Mutations in a minibinder designed against a phage tail tube protein

The target is a phage tail tube protein from Novosphingobium, or possibly one domain of it. Proteins of this family form the tube through which a phage delivers its genome.

Target sequence: MATDAIIGMGAAVSLDNASGTLTLLGEPITITLPNPQVADVEATHFGSPNRRREYIAGLIEDGEVTFGFNYVPGGPVDVLIMAAIEDGEARTMQVDIPRKGTTPYRFTFEVIVKGWEKAIPIDDRLTATLTARVTGPVTAAEVAP

Starting binder, 63 residues: QNHDGFDPLEALRRAENAESDDEVIRLFEEAHRRIKGEPGANQVPLFFMEILQRQYQREQQQQ

In silico complex, binder last:
């Protein structure tokens, strides 16, 4: 039985197993999200409200998230993610971000899992990268103590 | 509604420069409330999620 050996940045990511049960995937070593580009903002002439609306509208279509994990081959996480890719159905994802001196702040949203790519670095530590498309609103709140 | 002076890109910029996770969350909750229902609203919380994690990492390295 693979033991969870996740040494993360403190965040915790969970994914619904299609039966409505959130399953902990682990603590990611990386989180990558689309970022607004400050340089792109400077390259446009902001003199009207219409340009701000164009940027906001452009953001709605780039809802992808990428998480890097230490990878444990053949475990229940591996099976869950591959099943999610195969059926292509939306699943609930929950991300808890730790905070100084208090409970985590929790983001909850639905995703379609797009990828689960495994890699072996030169020093033989296994990693895997989860890529998912966000398919609805994101809610967020502090976790109650 | 966009004419009330709120600028989500400026809110993200301020959050990136925030000195504490409390400030990041305050900026997020204001931004999220003010753009809820607008086109593009889904991505603002995702950007704040990344910013909040980076703030945590920064604080861990200062200890």
């Amino acid at each position: 039985m693979a033991t969870d050996a996740i040494i993360g940045m403190g965040a915790a990511v969970s994914l619904d197993n299609a039966s409505g049960t959130l399953t902990l995937l682990g603590e990611p070593i990386t989180i990558t999200l689309p970022n607004p580009q400050v340089a792109d903002v400077e390259a446009t002439h902001f003199g009207s409200p219409n340009r701000r609306r164009e940027y906001i509208a452009g953001l709605i279509e780039d809802g992808e998230v990428t998480f890097g994990f230490n990878y444990v081959p053949g475990g229940p996480v591996d099976v869950l993610i591959m099943a999610a890719i195969e059926d292509g159905e939306a699943r609930t994802m929950q991300v808890d971000i730790p905070r100084k001196g208090t409970t985590p702040y929790r983001f909850t949203f639905e995703v379609i899992v797009k990828g689960w790519e495994k890699a072996i670095p030169i020093d033989d530590r296994l990693t895997a990268t989860l890529t998912a498309r966000v398919t609805g609103p994101v809610t967020a709140a502090e976790v109650a103590p | 509604q966009n004419h009330d002076g709120f600028d989500p890109l400026e809110a993200l910029r301020r959050a990136e420069n925030a000195e504490s996770d409390d400030e990041v969350i305050r900026l997020f909750e204001e931004a999220h409330r003010r753009i809820k229902g607008e086109p593009g609203a889904n991505q603002v919380p995702l950007f704040f999620m990344e910013i909040l994690q980076r703030q945590y990492q920064r604080e861990q390295q200062q200890q």

The site spans several target strands, bearing Ile31, Ile97, Tyr105, Phe107, Phe109 and Val134, and the neighbouring loops around Met9, Leu33, Arg99 and Val138. The binder faces it mainly with its second and third helices. All structures and binding effects described here are computed estimates that only experiment could confirm. Mutations are made in the binder, and each mutant is compared with the parent sequence, the best design up to that point.

When Tyr56→Glu is introduced into the parent sequence, predicted binding declines. The tyrosine, in helix 3, lies against target Met9 and Pro98, whereas glutamate keeps only Pro98. Binder Asp21 and His32 also lose hydrogen bonds to the target backbone. A charged side chain is probably a poor cover for this nonpolar patch.

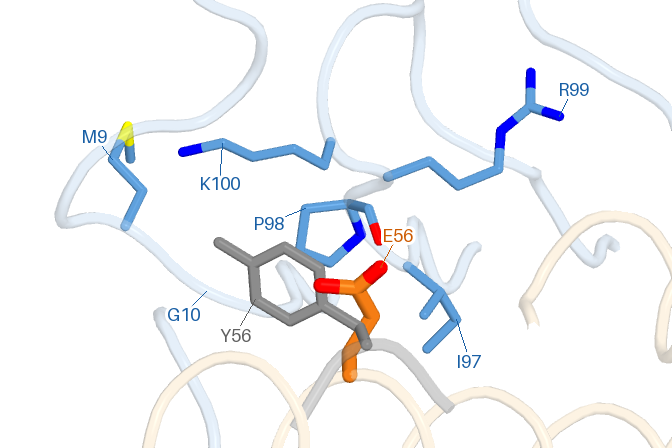
Tyr56→Glu near target Met9 and Pro98, with the old side chain gray, the new one orange and target residues blue. Throughout, dashed lines are the polar contacts of just the one model drawn; the text goes by what most predictions agree on, which may be fewer bonds.

Given Leu46→His/Phe47→Trp/Leu52→Ile, the model expects greatly diminished binding. In the parent, these helix 3 residues cover target Leu33, Phe109, Val134 and Val138 (from Leu46), Pro34 to Pro36 (from Phe47), and Ile97 and Tyr105 (from Leu52). The mutant cannot be placed reliably. Burying a polar histidine among hydrophobic groups is a plausible cause, though it is not tested alone.

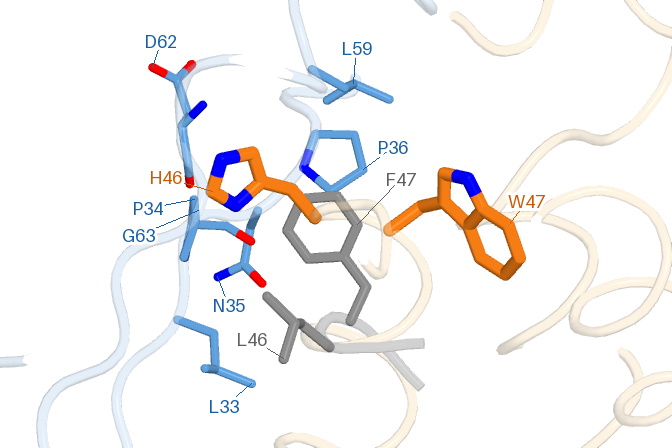
Leu46→His/Phe47→Trp laid onto the parent pose, near target Leu33 and Pro34 to Pro36.

Under Pro8→Arg, modelled binding is essentially unaffected. The proline, in helix 1, only grazes target Ile56, and arginine rests on target Leu59 instead. Contacts gained by binder Asn42 and Leu46 may offset those lost at target Lys100.

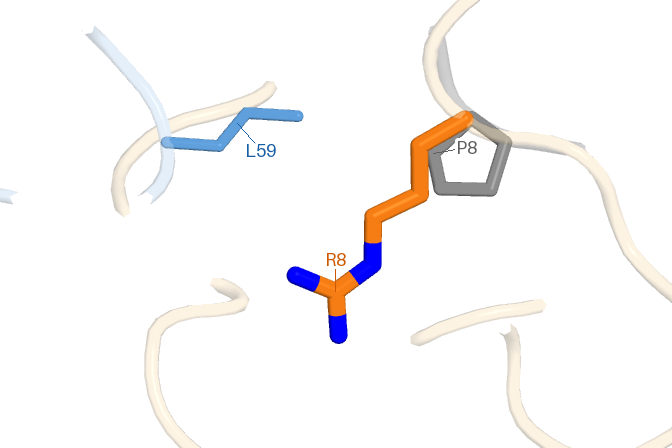
Pro8→Arg beside target Leu59.

Under Pro45→Trp/Glu50→Val, predicted affinity goes up sharply. Tryptophan keeps the proline's contact with target Val138, while valine retains target Leu33 and adds Ile31. Binder Asn42 gains a hydrogen bond to the backbone of target Val138 as binder His32 loses one. Removing a charge from beside aliphatic residues may help, as may removing proline from helix 3, but the effects cannot be separated. This mutant becomes the parent.

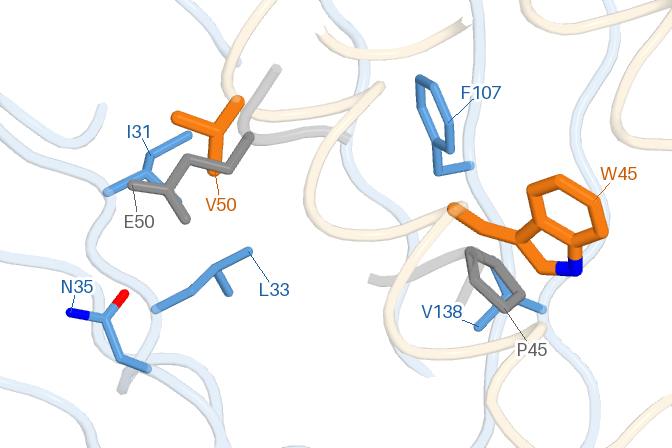
Pro45→Trp/Glu50→Val with target Ile31, Leu33 and Val138.

With Asn42→Met/Leu52→Phe/Tyr56→Arg introduced, computed binding declines steeply. Methionine touches target Val134 but forfeits the asparagine's hydrogen bonds to the backbone of target Gly136 and Val138. Phenylalanine adds target Arg99 and Phe107, while arginine gives up target Met9 and bonds to the Pro98 backbone. Binder Leu46 and Met49 lose target Phe109 and Ile97, respectively, suggesting that the helix sits less snugly.

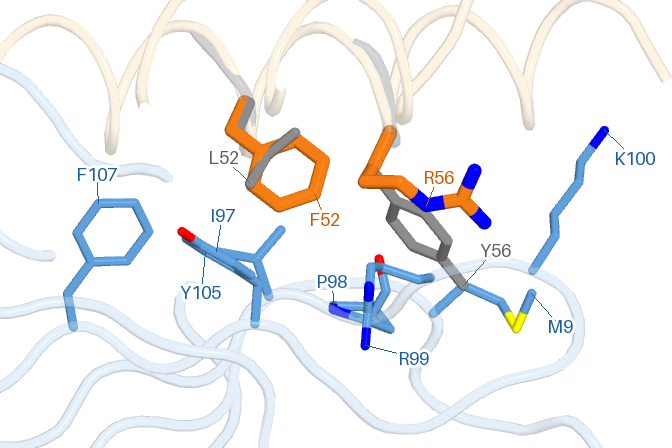
Leu52→Phe/Tyr56→Arg near target Met9, Pro98, Arg99 and Phe107.

Given Phe28→Trp/Asn42→Ser/Gln53→Met, binding is expected to diminish. Tryptophan, in helix 2, exchanges target Tyr105 for Thr139. Serine bonds to the backbone of target Gly63 instead of Gly136 and Val138, and methionine touches target Ala11 without the glutamine's hydrogen bond. The whole binder shifts, which makes individual effects hard to assign.

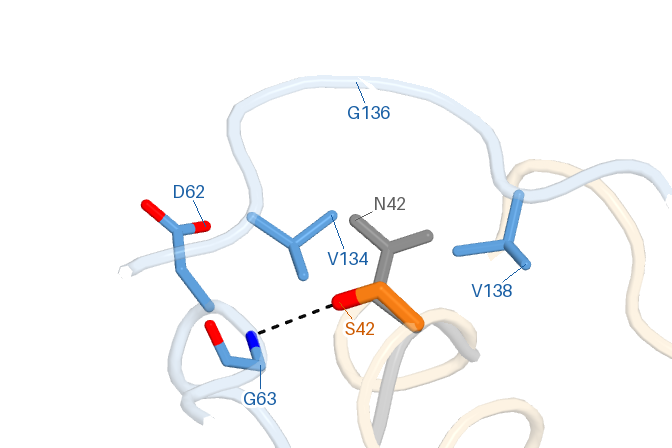
Asn42→Ser among target Gly63, Val134, Gly136 and Val138.

Under Phe28→Leu/Val50→Pro, predicted binding is worse. Leucine still meets target Tyr105 and Phe107 but falls short of Ala140, and proline loses the valine's hold on target Ile31 and Leu33. Lacking an amide hydrogen, proline may also distort helix 3.

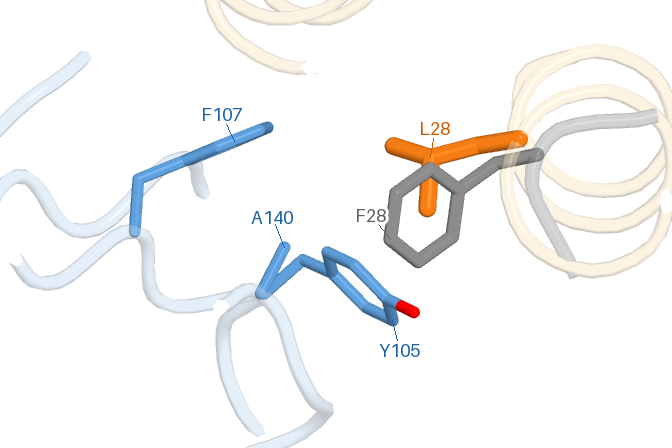
Phe28→Leu with target Tyr105, Phe107 and Ala140.

Under Gln53→Tyr/Tyr56→Val, modelled affinity holds steady. The new tyrosine trades a hydrogen bond with target Ala11 for bonds to the backbone of target Pro28 and Ile29, and adds packing on Thr30. Valine leaves target Met9 but touches Ile97 and Pro98. Gains at one position may balance losses at the other.

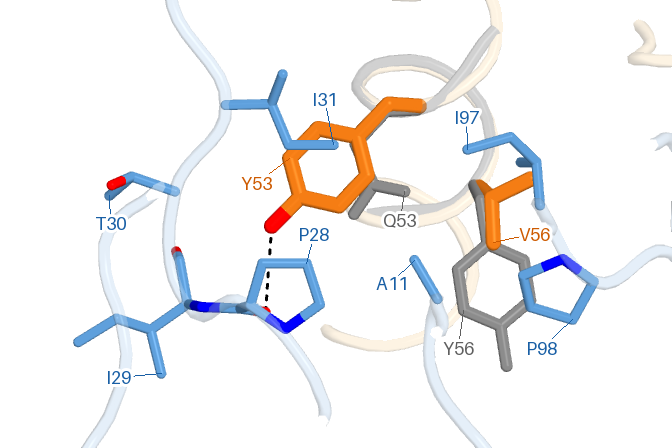
Gln53→Tyr/Tyr56→Val with target Ala11, Pro28 to Ile31, Ile97 and Pro98.

When Pro39→Gln enters the parent sequence, predicted binding declines. This loop residue moves from target Ala57 to a hydrogen bond with Glu61, but the binder shifts and helix 2 loses contacts with target Arg99, Tyr105 and Ala140. The rigid proline may help hold the helices in register.

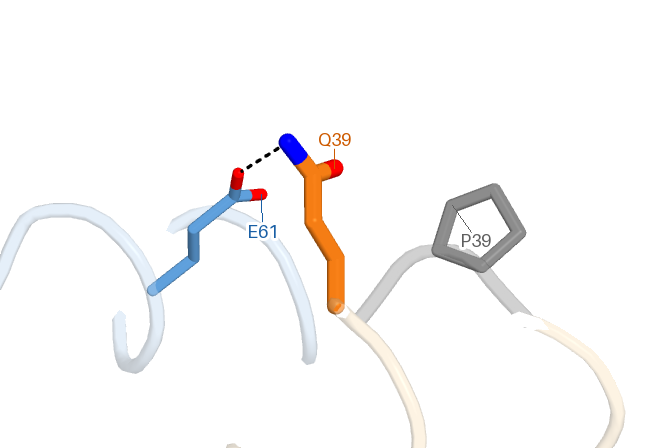
Pro39→Gln beside target Glu61.

Given Phe47→Trp/Gln53→Phe, the model expects roughly unaltered binding. Tryptophan extends from target Leu33 to Pro36, Val38 and Ile60. Phenylalanine spreads over target Pro28 to Ile31 but gives up Ile97 and the hydrogen bond to Ala11, and binder Met49 also loses Ile97. Larger rings are accommodated here without net benefit.

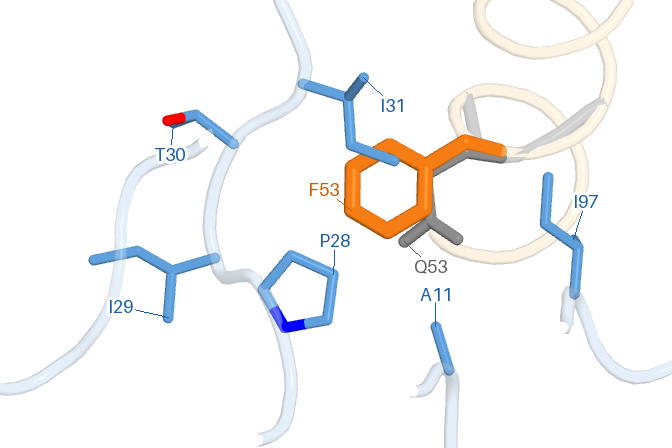
Gln53→Phe with target Ala11, Pro28 to Ile31 and Ile97.

Under Ile25→Lys/Leu46→Pro, computed binding is far worse, and no dependable complex emerges. In the parent, Ile25 lies on target Arg99 and Tyr105, and Leu46 on target Leu33, Phe109 and Val134. Lysine would bring like charges together, while proline would remove hydrophobic bulk and strain the helix. Either could be responsible.

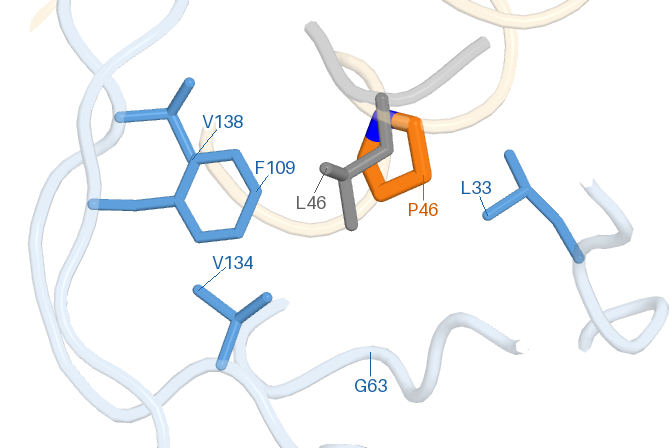
Leu46→Pro laid onto the parent pose, near target Leu33, Phe109 and Val134.

Under Phe48→Tyr, predicted affinity goes down. The phenylalanine, in helix 3, only brushes target Phe107, and tyrosine makes no lasting contact. Binder Asn42 loses its hydrogen bond to target Val138. The direct contacts explain little, and the hydroxyl may instead disturb the binder's own packing.

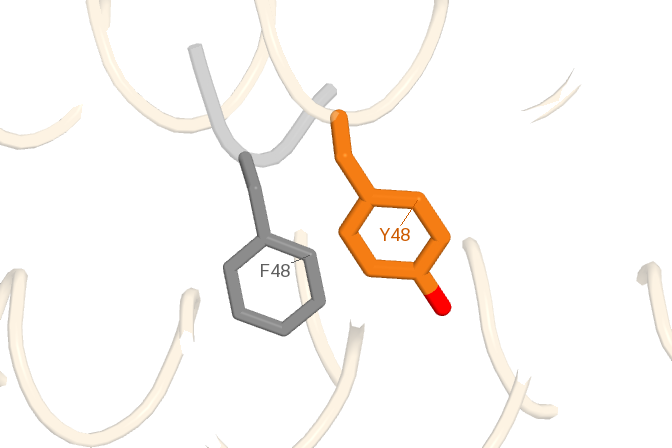
Phe48→Tyr, with no target residue close enough to be drawn.

With His32→Tyr/Asn42→His/Gln43→Glu introduced, modelled binding falls steeply. In the parent, His32 skims target Val138, Asn42 bonds to the backbone of target Gly136 and Val138, and Gln43 rests on target Ile60. The mutant's position is uncertain. Histidine may not reproduce the amide's bonds, and glutamate would approach the target's acidic Glu61 and Asp62.

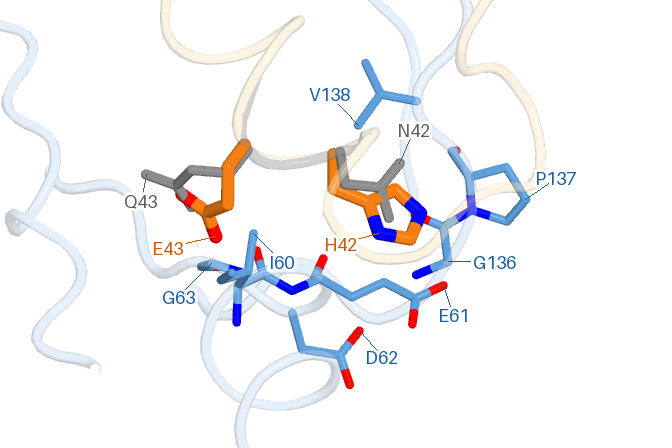
Asn42→His/Gln43→Glu laid onto the parent pose, near target Ile60 to Gly63 and Gly136 to Val138.

Given Asp21→Arg, binding is expected to be much diminished. The aspartate, in helix 2, lies against target Arg99 and bonds to the Lys100 backbone. Arginine replaces both contacts with a bond to the backbone of target Pro98, and binder Leu46 and Met49 lose some packing. Repulsion from this positively charged loop is the likely reason.

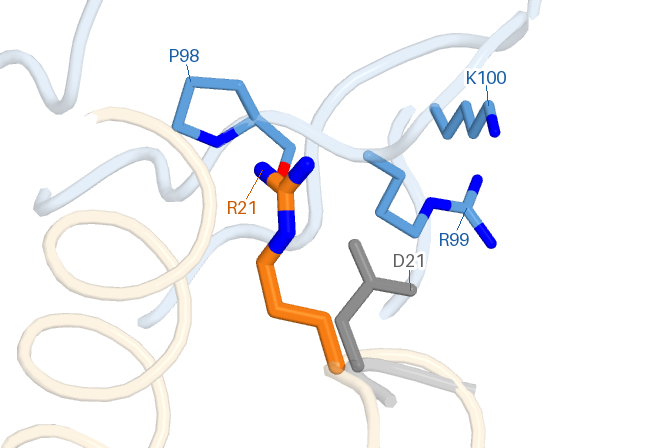
Asp21→Arg beside target Pro98, Arg99 and Lys100.

Under Ile25→Tyr/Phe48→Tyr/Met49→Phe, predicted binding is far worse, with no credible placement on the target. The parent's Ile25 covers target Arg99 and Tyr105, and its Met49 fits among target Val95, Ile97, Phe107 and Phe109. A rigid ring may not fit where flexible methionine does, but Phe48→Tyr is already unfavorable alone, and Tyr25 could add crowding.

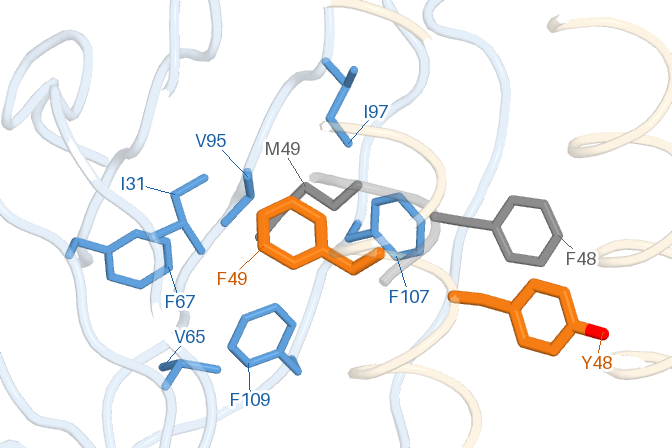
Phe48→Tyr/Met49→Phe near target Val95, Ile97, Phe107 and Phe109.

Under Gln43→Leu, computed affinity goes down sharply. The glutamine, early in helix 3, rests on target Ile60, and the mutant finds no reliable binding mode. That contact does not explain so large a loss, although the neutral amide may have a role that a branched hydrocarbon cannot fill.

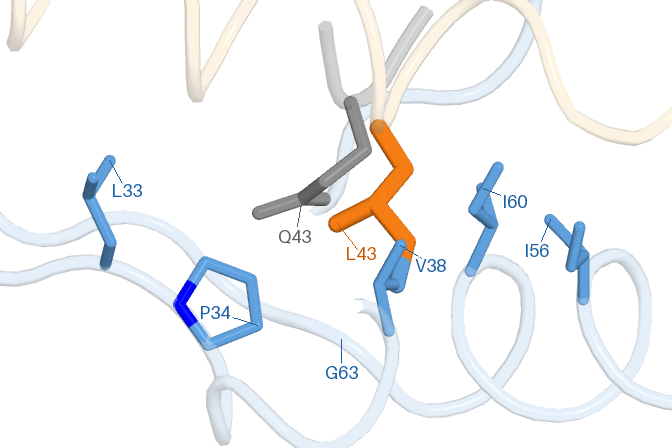
Gln43→Leu near target Leu33, Ile56 and Ile60.

When Phe28→Tyr is introduced, predicted binding improves. The ring keeps target Tyr105, Phe107 and Ala140, and the hydroxyl forms no evident hydrogen bond to the target. Elsewhere, binder Leu46 gains target Gly63, and binder Gln53 takes over target Met9 from Tyr56, bonding to its backbone. The benefit may therefore come from a subtle reseating. This mutant becomes the parent.

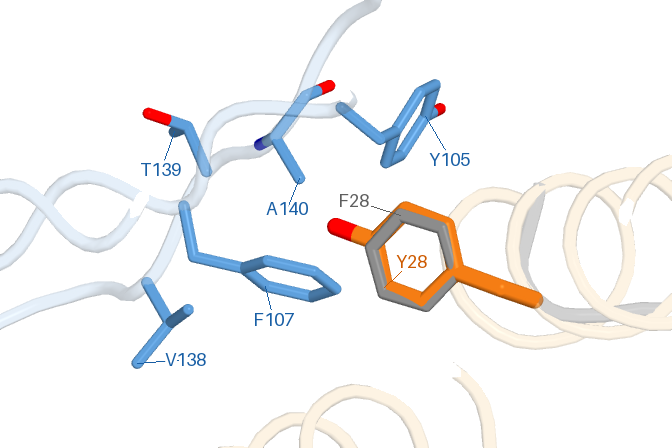
Phe28→Tyr with target Tyr105, Phe107 and Ala140.

Given Leu9→Glu/Asp21→Gln/Trp45→Ala, the model expects improved binding. Glutamate, in helix 1, abandons the leucine's contacts with target Val41 and Tyr55. Glutamine stays on target Arg99 and adds a hydrogen bond to the Pro98 backbone, and alanine still touches target Val138. The new bond may contribute, but no mutation is isolated. Neither Leu9 nor Trp45 appears essential, and all three changes pass into the parent.

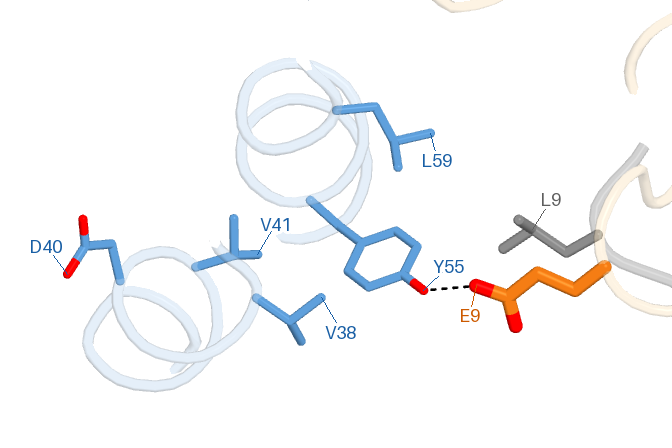
Leu9→Glu near target Val41 and Tyr55.

Under Gln21→Asp/Tyr28→Phe/Gln53→Met, modelled binding is worse. Aspartate loses the hydrogen bond to target Pro98, and methionine loses that to target Met9 while gaining packing on Ala11 and Ile31. Phenylalanine keeps the tyrosine's contacts but reverses a favorable mutation. Any of the three may contribute, and the parent is retained.

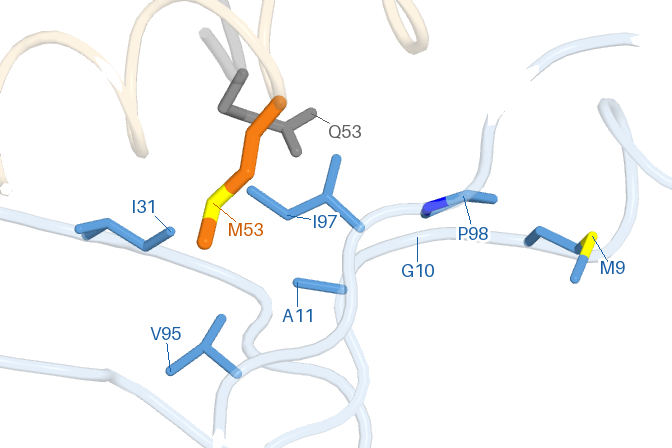
Gln53→Met among target Met9, Ala11, Ile31 and Ile97.

The best design overall carries Leu9→Glu/Asp21→Gln/Phe28→Tyr/Pro45→Ala/Glu50→Val. Its interface is modelled with confidence, and it is predicted to bind far better than the starting binder.

Final sequence: QNHDGFDPEEALRRAENAESQDEVIRLYEEAHRRIKGEPGANQVALFFMVILQRQYQREQQQQ

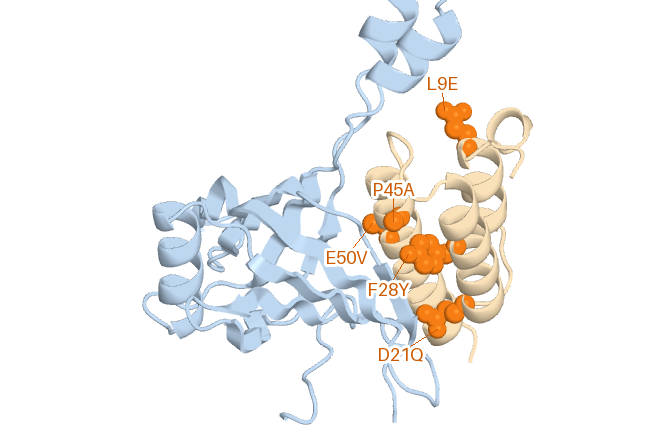
The final complex, with the target pale blue, the binder pale orange and side chains that differ from the start as orange spheres.

The predictions favor an aliphatic centre on binder helix 3, with Leu46, Met49, Val50 and Leu52 covering target Leu33, Val95, Ile97, Phe107, Phe109 and Val134. From helix 2, they favor Ile25 against target Tyr105 and tyrosine at position 28 across target Tyr105, Phe107 and Ala140. Around this centre, the preferred binder residues are neutral amides: Gln21, Asn42 and Gln53 bond to the backbone of target loops, and Gln43 is best retained. Much of this evidence comes from combined mutations.

Binder position 47 accepts phenylalanine or tryptophan, position 53 can take an aromatic ring in some combinations, and alanine suffices at 45. Pro39 and Phe48 are worth keeping despite their scant contact with the target. The predictions disfavor positive charge facing target Arg99 and Lys100, charge at binder position 56, proline at 46 or 50, and polar or bulkier replacements in the hydrophobic centre.